# A Nanobody Against the Loops of an Mth938-like Protein

A protein surface made of loops poses a mixed problem of recognition. Charged side chains and exposed backbone must find partners when they give up water, while neighboring rings need close nonpolar cover. The site studied here, on the Mth938-like domain-containing protein of Candidatus Trichorickettsia mobilis, combined all of these features. The structures and outcomes that follow came from a model, and are plausible predictions that no experiment has checked.

Target sequence: MDITPLLSRNLNSITGYSSNGIKINDKLINYDIILSPQNLLIWQNQSGIDDPGSYIQIIEEIENQAYNNIILIIGTGNRYIPNLQLVRALFKKHNLAPEIMSTSNACHTYNVLVTEGRVVYAMLVVQAEPSF

Starting nanobody: EVQLVESGGGLVQTGDSLRLSCAASGSTIPFSQMAWFRQAPGKQRELVARVDLGGSTGYADFAKVRFTISRDTAKQTVYLQMSSLRPEDTAVYYCAVRLGRNVYWGQGTQVTVSS

Backbone model:
């Protein structure tokens, strides 16, 4: 009698990204997210991508895991990305090195890494950045 | 706590120049935008000018020729150079800064331009 563990086959994949938001498995989302193949969380990103405090949430999520070789992606929306040194320094203290890119590039990279079976977390700016 | 202190306002004559300054404290993170707004009596607050962290600027139509916005990111300070002042420029001028989705406002500085 064989008993096979039931695995969830409903892994999160990104099926679209536009000015209207990001599409995760047929659901359109217009808020900032933390995404992995197994989980989708609201990213509490009120103070923005330059604030190291915006990343405490993902550090706590990751530190409860036993995985080696976690790939961390930060999708910055459409923003030019200078001077994330404080953010990189925070992650370095936790033995992590984020790959930082536009959200559009992050979507493509995330999907490739999921297809390769990698342990990946993506922090994605989806909401339009407000301006004066 | 982010705090903004405006200075440089006052009473001047038509045709004079003024330079407004706004020093921000309480954040070591550079603000994504810094801006000047103004509010004349009985009118709504309106944007005068903005400057982004990369140095890109935007101006209201009335300000494009006569006003110049600039910032010193190391000092967390934004400036508004106002030239050829007119009585219709009389208003309270407010400094504003953006950190992420948060906006912080100064208390305002009065500019009065007499005939």
């Amino acid at each position: 009698m064989d008993i096979t563990p039931l695995l969830s086959r409903n892994l999160n994949s990104i099926t679209g990204y536009s000015s209207n938001g990001i599409k995760i498995n047929d659901k359109l989302i217009n808020y900032d997210i933390i995404l992995s193949p197994q989980n989708l969380l609201i990213w509490q990103n009120q103070s923005g991508i330059d604030d190291p405090g915006s990343y405490i949430q993902i550090i706590e999520e990751i530190e409860n895991q036993a995985y080696n070789n976690i790939i961390l992606i930060i999708g910055t929306g459409n923003r030019y990305i200078p001077n994330l040194q404080l953010v990189r320094a925070l992650f370095k203290k936790h033995n992590l090195a984020p790959e930082i890119m536009s959200t559009s590039n992050a979507c493509h990279t995330y999907n490739v890494l999921v297809t390769e079976g990698r342990v990946v977390y993506a922090m994605l700016v989806v909401q339009a950045e407000p301006s004066f | 706590e982010v705090q903004l202190v405006e200075s440089g306002g006052g009473l001047v004559q038509t045709g004079d120049s003024l330079r407004l300054s706004c020093a921000a404290s309480g954040s070591t993170i550079p603000f994504s935008q810094m801006a000047w707004f103004r509010q004349a009596p009985g009118k709504q607050r309106e944007l005068v000018a903005r400057v982004d962290l990369g140095g890109s600027t935007g101006y209201a139509d009335f300000a494009k020729v006569r006003f110049t916005i600039s910032r010193d990111t190391a000092k967390q300070t934004v400036y508004l150079q106002m030239s050829s002042l007119r009585p219709e420029d009389t208003a309270v001028y407010y400094c504003a800064v953006r950190l992420g989705r948060n906006v912080y406002w100064g208390q305002g500085t009065q500019v009065t331009v007499s005939s």

Residues are numbered sequentially along each chain, not by an antibody convention. At the start, the nanobody's Q33, A35, F37, L47, R50, A96, R98 and V103 surrounded the target's terminal residue, F132. R101 in CDR3 formed a salt bridge with target D32. Each mutant was compared with the template, meaning the best design up to that point.

## I29L

The I29L swap in CDR1 left the modelled interface essentially unchanged, and the template was kept. Leucine rested against target D50 and D51 as isoleucine had, although the binder's R101 lost a hydrogen bond to the backbone of target N45. Neither hydrocarbon could offer the aspartates a polar partner.

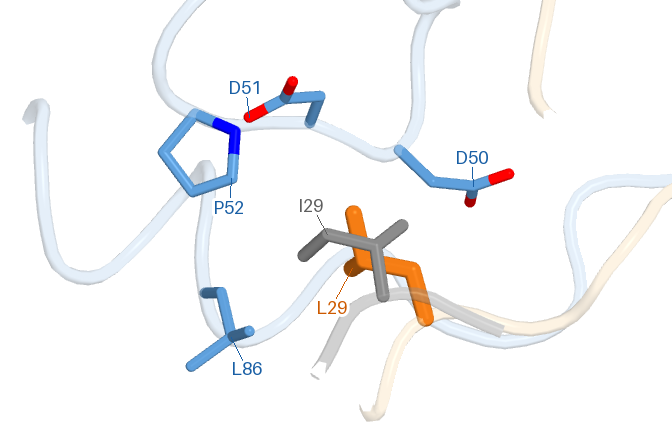
I29L beside target D50 and D51, with the old side chain in gray, the new one in orange and target residues in blue. Each close-up shows one of several predicted models, with close polar atoms joined by dashes; the discussion ignores those that don't recur across predictions.

## I29R

With I29R the modelled interface improved, and this mutant became the template. Arginine kept the packing, formed salt bridges with target D50 and D51, and hydrogen-bonded to the backbone of target S47. Its flat, charged guanidinium group can donate in several directions, which probably suited this acidic loop. The binder's R101 also exchanged its backbone partner on the target, N45, for A128.

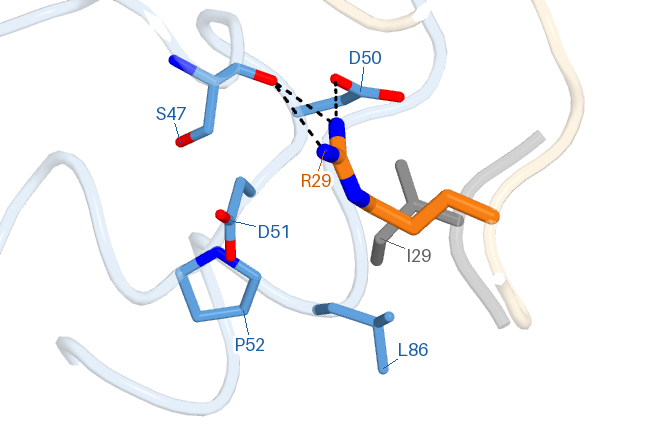
I29R with target S47, D50 and D51.

## R50S

R50S, in CDR2, was computed to be strongly unfavorable. The arginine had lain against target F132 and hydrogen-bonded to its backbone; with serine, the model could not place the nanobody reliably. Serine was presumably too short to do either job.

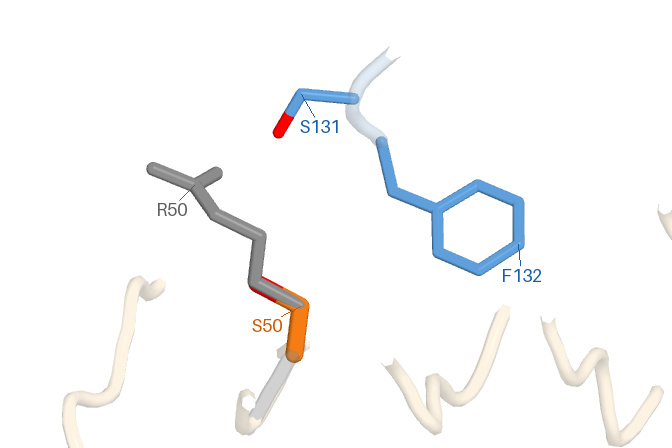
R50S overlaid on the template's pose, near target S131 and F132.

## N102Q

The CDR3 mutant N102Q underperformed in silico. Asparagine had packed against target Q46 and shared a hydrogen bond with it, whereas glutamine only grazed it. Both carry an amide, so the extra methylene probably moved that group out of register.

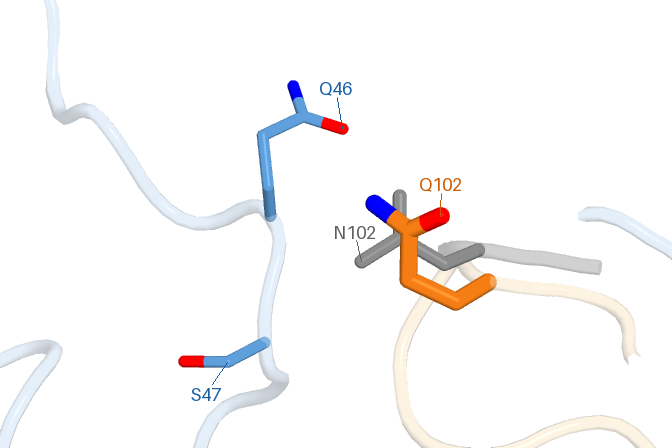
N102Q next to target Q46 and S47.

## Q33M

The modelled interface deteriorated sharply with Q33M in CDR1. Glutamine had hydrogen-bonded to target S131 and the backbone of F132 while packing against both. Methionine gave no dependable pose. It is similar in size but cannot donate a hydrogen bond, suggesting that filling the space was insufficient.

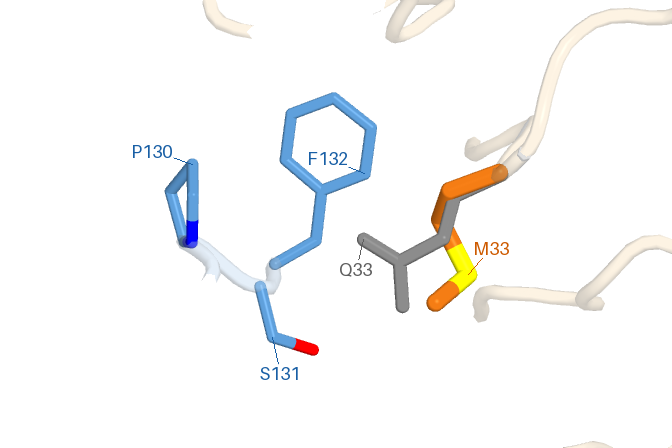
Q33M superimposed on the template's pose, with target P130, S131 and F132.

## G100L

G100L, in CDR3, fell far below the template in silico. Glycine had only brushed target Q46, S47 and G48, yet leucine left the docking uncertain. Such light contacts do not explain the loss. The loop may have lacked room for a side chain, or needed glycine's backbone freedom.

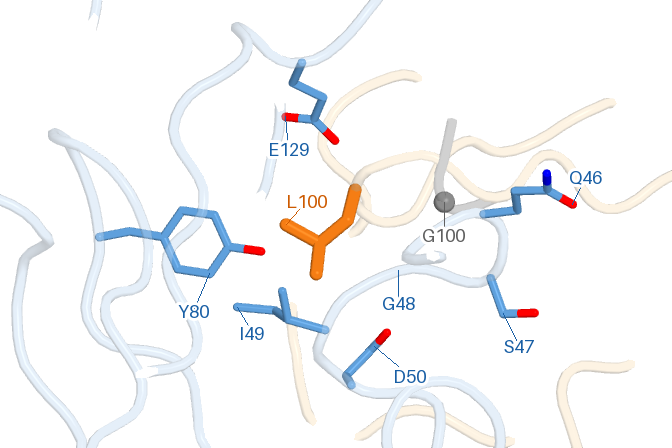
G100L near target Q46, S47 and G48.

## R50N

The R50N swap proved highly unfavorable in the calculation. No convincing complex emerged to replace the one in which arginine covered target F132 and bonded to its backbone. Together with serine, asparagine suggested that polarity alone was inadequate here, and that length, charge or both mattered.

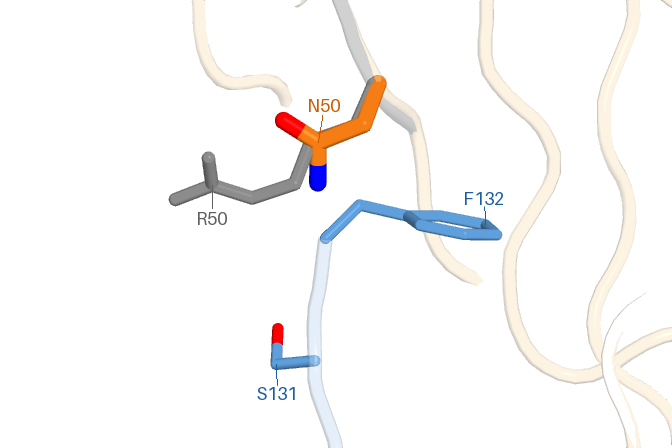
R50N laid onto the template's pose, beside target S131 and F132.

## S32Y

S32Y, in CDR1, outperformed the template in silico and replaced it. Serine had made no lasting contact. Tyrosine reached the target, hydrogen-bonding to D50 and packing against D50 and P82, while the binder's L53 also met P82. The added surface apparently outweighed the loss of the salt bridge between binder R29 and target D51.

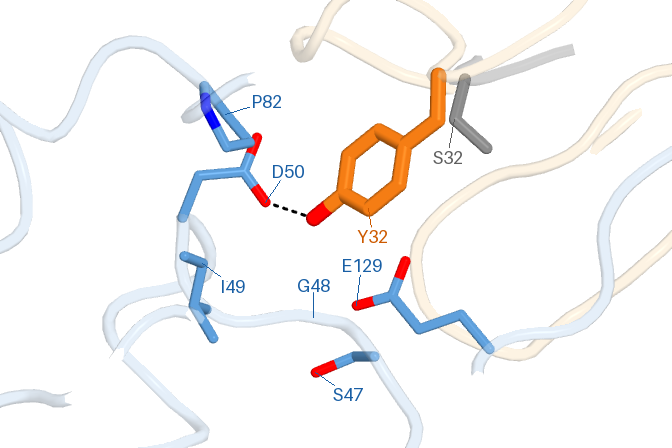
S32Y with target D50 and P82.

## R29T

R29T caused a steep deterioration of the modelled interface. Threonine still touched target D50, but lacked arginine's salt bridge to it, the contact with D51 and the bond to the S47 backbone. The binder's Y32 also let go of target D50 and P82. R101 of the binder regained its bond to the target N45 backbone, evidently too little compensation.

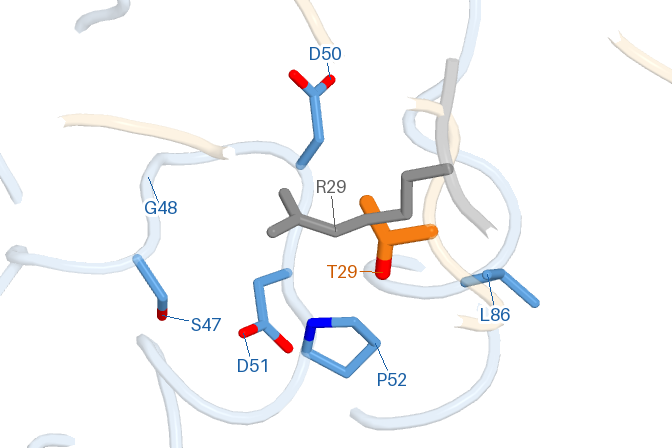
R29T facing target S47, D50 and D51.

## R98I

R98I, in CDR3, was computed to be favorable and was carried forward. Arginine had formed a salt bridge with target E129, bonded to the P130 backbone and packed against P130 and F132. Isoleucine gave up the polar contacts and fitted along P130, S131 and F132.

The binder's Y32 moved from target D50 and P82 to R79, and the backbone of binder G100 gained a hydrogen bond to R79. A compact nonpolar group may have suited the proline and phenylalanine rings, and removing a positive charge may have eased the approach of R79.

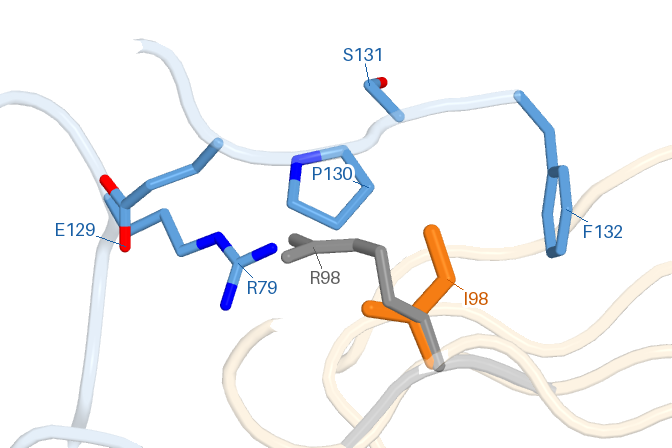
R98I among target R79, E129, P130, S131 and F132.

## R29Y

The R29Y mutant underperformed badly in silico. Tyrosine abandoned arginine's partners, target S47, D50 and D51, to lie against L86, and the pose shifted. In CDR3, G100 lost its hydrogen bond to target R79, and R101 and N102 lost theirs to target Q46. The neutral ring seemed unable to hold the nanobody at the acidic loop.

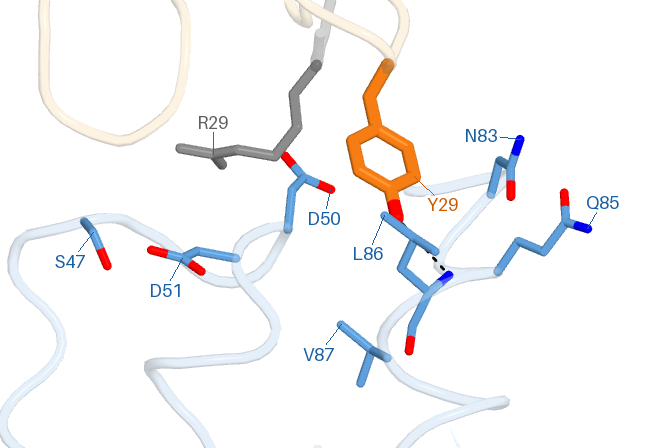
R29Y with target S47, D50, D51 and L86.

## R29K

For R29K, the computed effect was markedly unfavorable. Lysine formed a salt bridge with target D51, but did not reproduce arginine's contacts with D50 and the S47 backbone. The binder's R50 lost its bond to the target F132 backbone, and its R101 slipped off target Q127. Since the charge was conserved, the shape and bonding geometry of guanidinium probably made the difference.

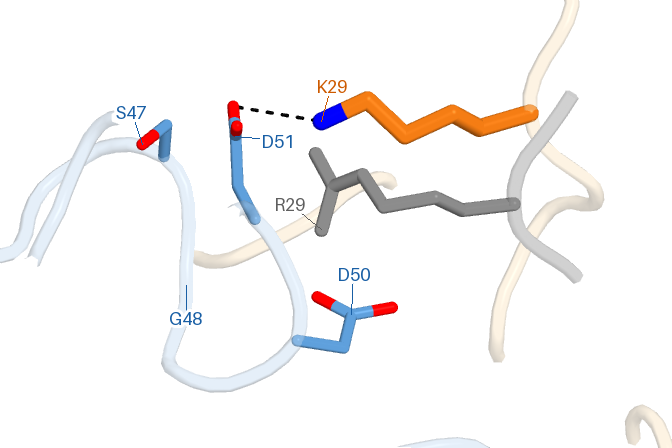
R29K beside target S47, D50 and D51.

## I98K

The modelled interface deteriorated greatly under I98K. Lysine bonded to the backbone of target P130 and still touched F132, but lost isoleucine's packing on P130 and S131. The binder's R101 rearranged its contacts, and the bond from binder G100 to target R79 disappeared. That bond had also been absent with arginine at 98, consistent with a positive charge being poorly suited here.

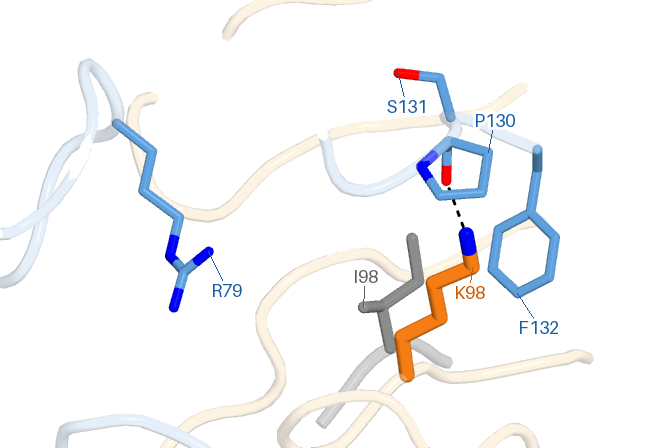
I98K near target R79, P130, S131 and F132.

## Y32K

Y32K was computed to be much less favorable than the template. Where tyrosine had leaned on target R79, lysine made a salt bridge with E129 and bonded to the P130 backbone. Meanwhile, binder R29 lost its packing on target D50, and binder Q33 and R50 lost hydrogen bonds to target S131 and F132, respectively. The new ion pair may have pulled its neighbors out of place.

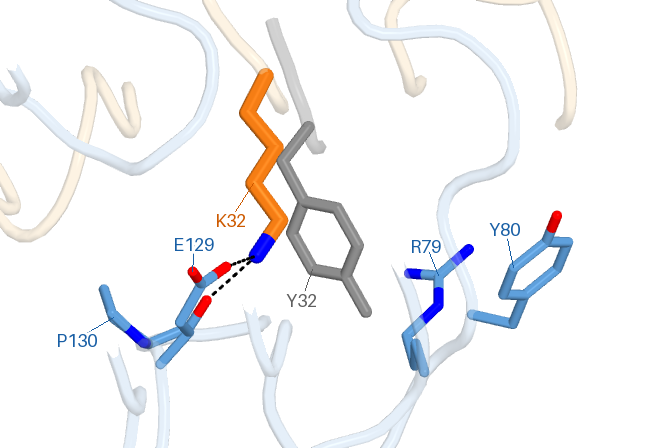
Y32K with target R79, E129 and P130.

## N102R

In silico, N102R underperformed the template. Arginine made only glancing contact with target Q46, forfeiting asparagine's hydrogen bond and packing. As with glutamine, a longer side chain seemed a poor match for so near a partner.

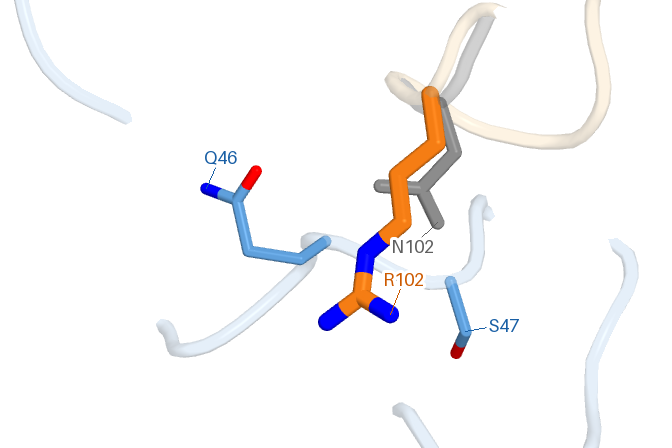
N102R alongside target Q46 and S47.

## A96D

A96D, at the base of CDR3, brought a severe deterioration of the modelled interface. Alanine had sat against target F132, and aspartate yielded no trustworthy pose. A larger, charged group beside the ring would probably be both crowded and costly to strip of water.

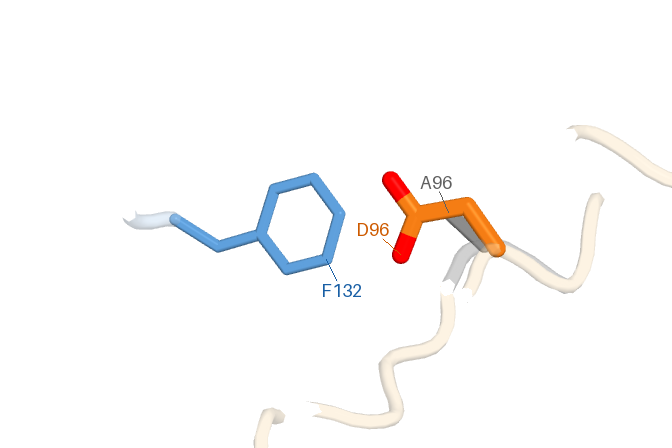
A96D overlaid on the template's pose, next to target F132.

## L53I

The L53I swap in CDR2 improved the modelled interface and gave a new template. Leucine had touched target P82; isoleucine kept that contact and added Y80. Branching nearer the backbone apparently presented the same amount of hydrocarbon in a better shape for these rings.

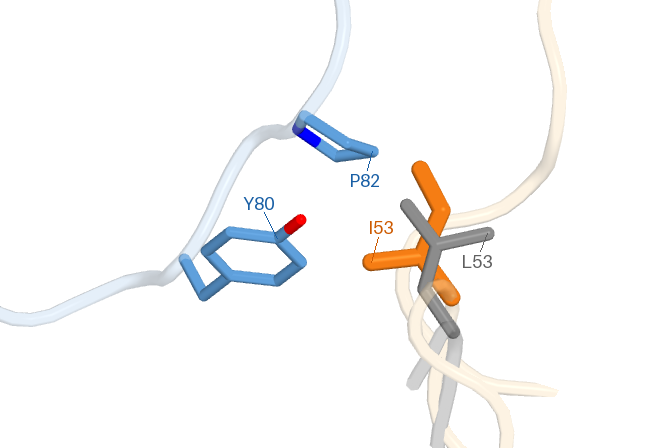
L53I against target Y80 and P82.

## R29H

R29H trailed the template by a wide margin in silico. Histidine packed on target D50 and D51 without arginine's salt bridge or its bond to the S47 backbone. The binder's Q33, R101 and N102 lost hydrogen bonds to target S131, A128 and Q46, respectively, although R101 gained one to Q127. Shorter and mostly uncharged, histidine probably could not anchor the loop.

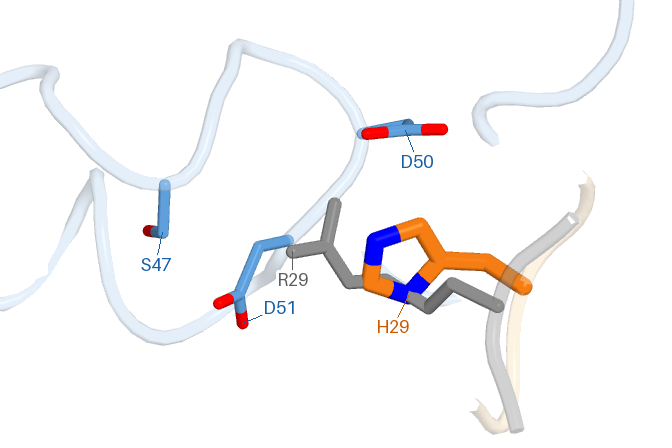
R29H with target S47, D50 and D51.

## The resulting nanobody

The best design combined I29R, S32Y, L53I and R98I. It far outperformed the starting nanobody in silico, and its interface was predicted with confidence.

Final sequence: EVQLVESGGGLVQTGDSLRLSCAASGSTRPFYQMAWFRQAPGKQRELVARVDIGGSTGYADFAKVRFTISRDTAKQTVYLQMSSLRPEDTAVYYCAVILGRNVYWGQGTQVTVSS

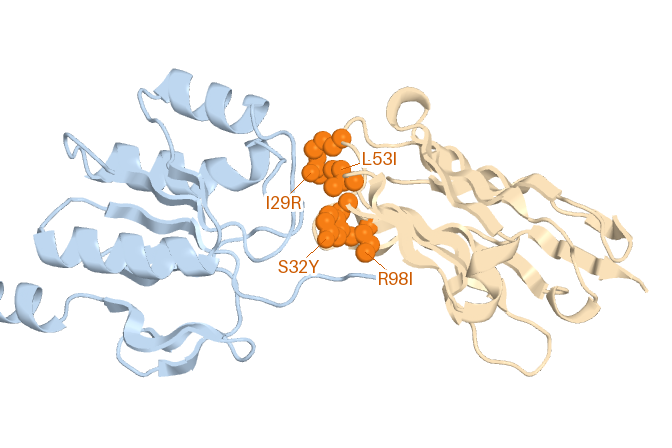
The whole final complex, with the target in pale blue, the nanobody in pale orange and the side chains changed from the start as orange spheres.

## What the target asks of a binder

The predictions favored a close enclosure for target F132, with glutamine at binder position 33 to bond to the chain end, arginine at 50, alanine at 96 and isoleucine at 98. The binder's A35, F37 and V103 completed this pocket, and R101 tied CDR3 to target D32, Q46, Q127 and A128, though none of these binder positions was varied.

At the acidic loop, the model preferred arginine at binder position 29 to every alternative tried, including lysine. It favored tyrosine at 32, which finally rested on target R79 and I81, and isoleucine at 53, against target Y80 and P82. Glycine at 100 and a short amide at 102 suited the CDR3 loop.

The predictions argued against short polar residues at 50, methionine at 33, charge at 96 or 98, bulk at 100 and longer side chains at 102. They also discouraged pursuing salt bridges for their own sake: lysine at 32 gained one with target E129 and fared far worse, while isoleucine at 98 surrendered one and fared better.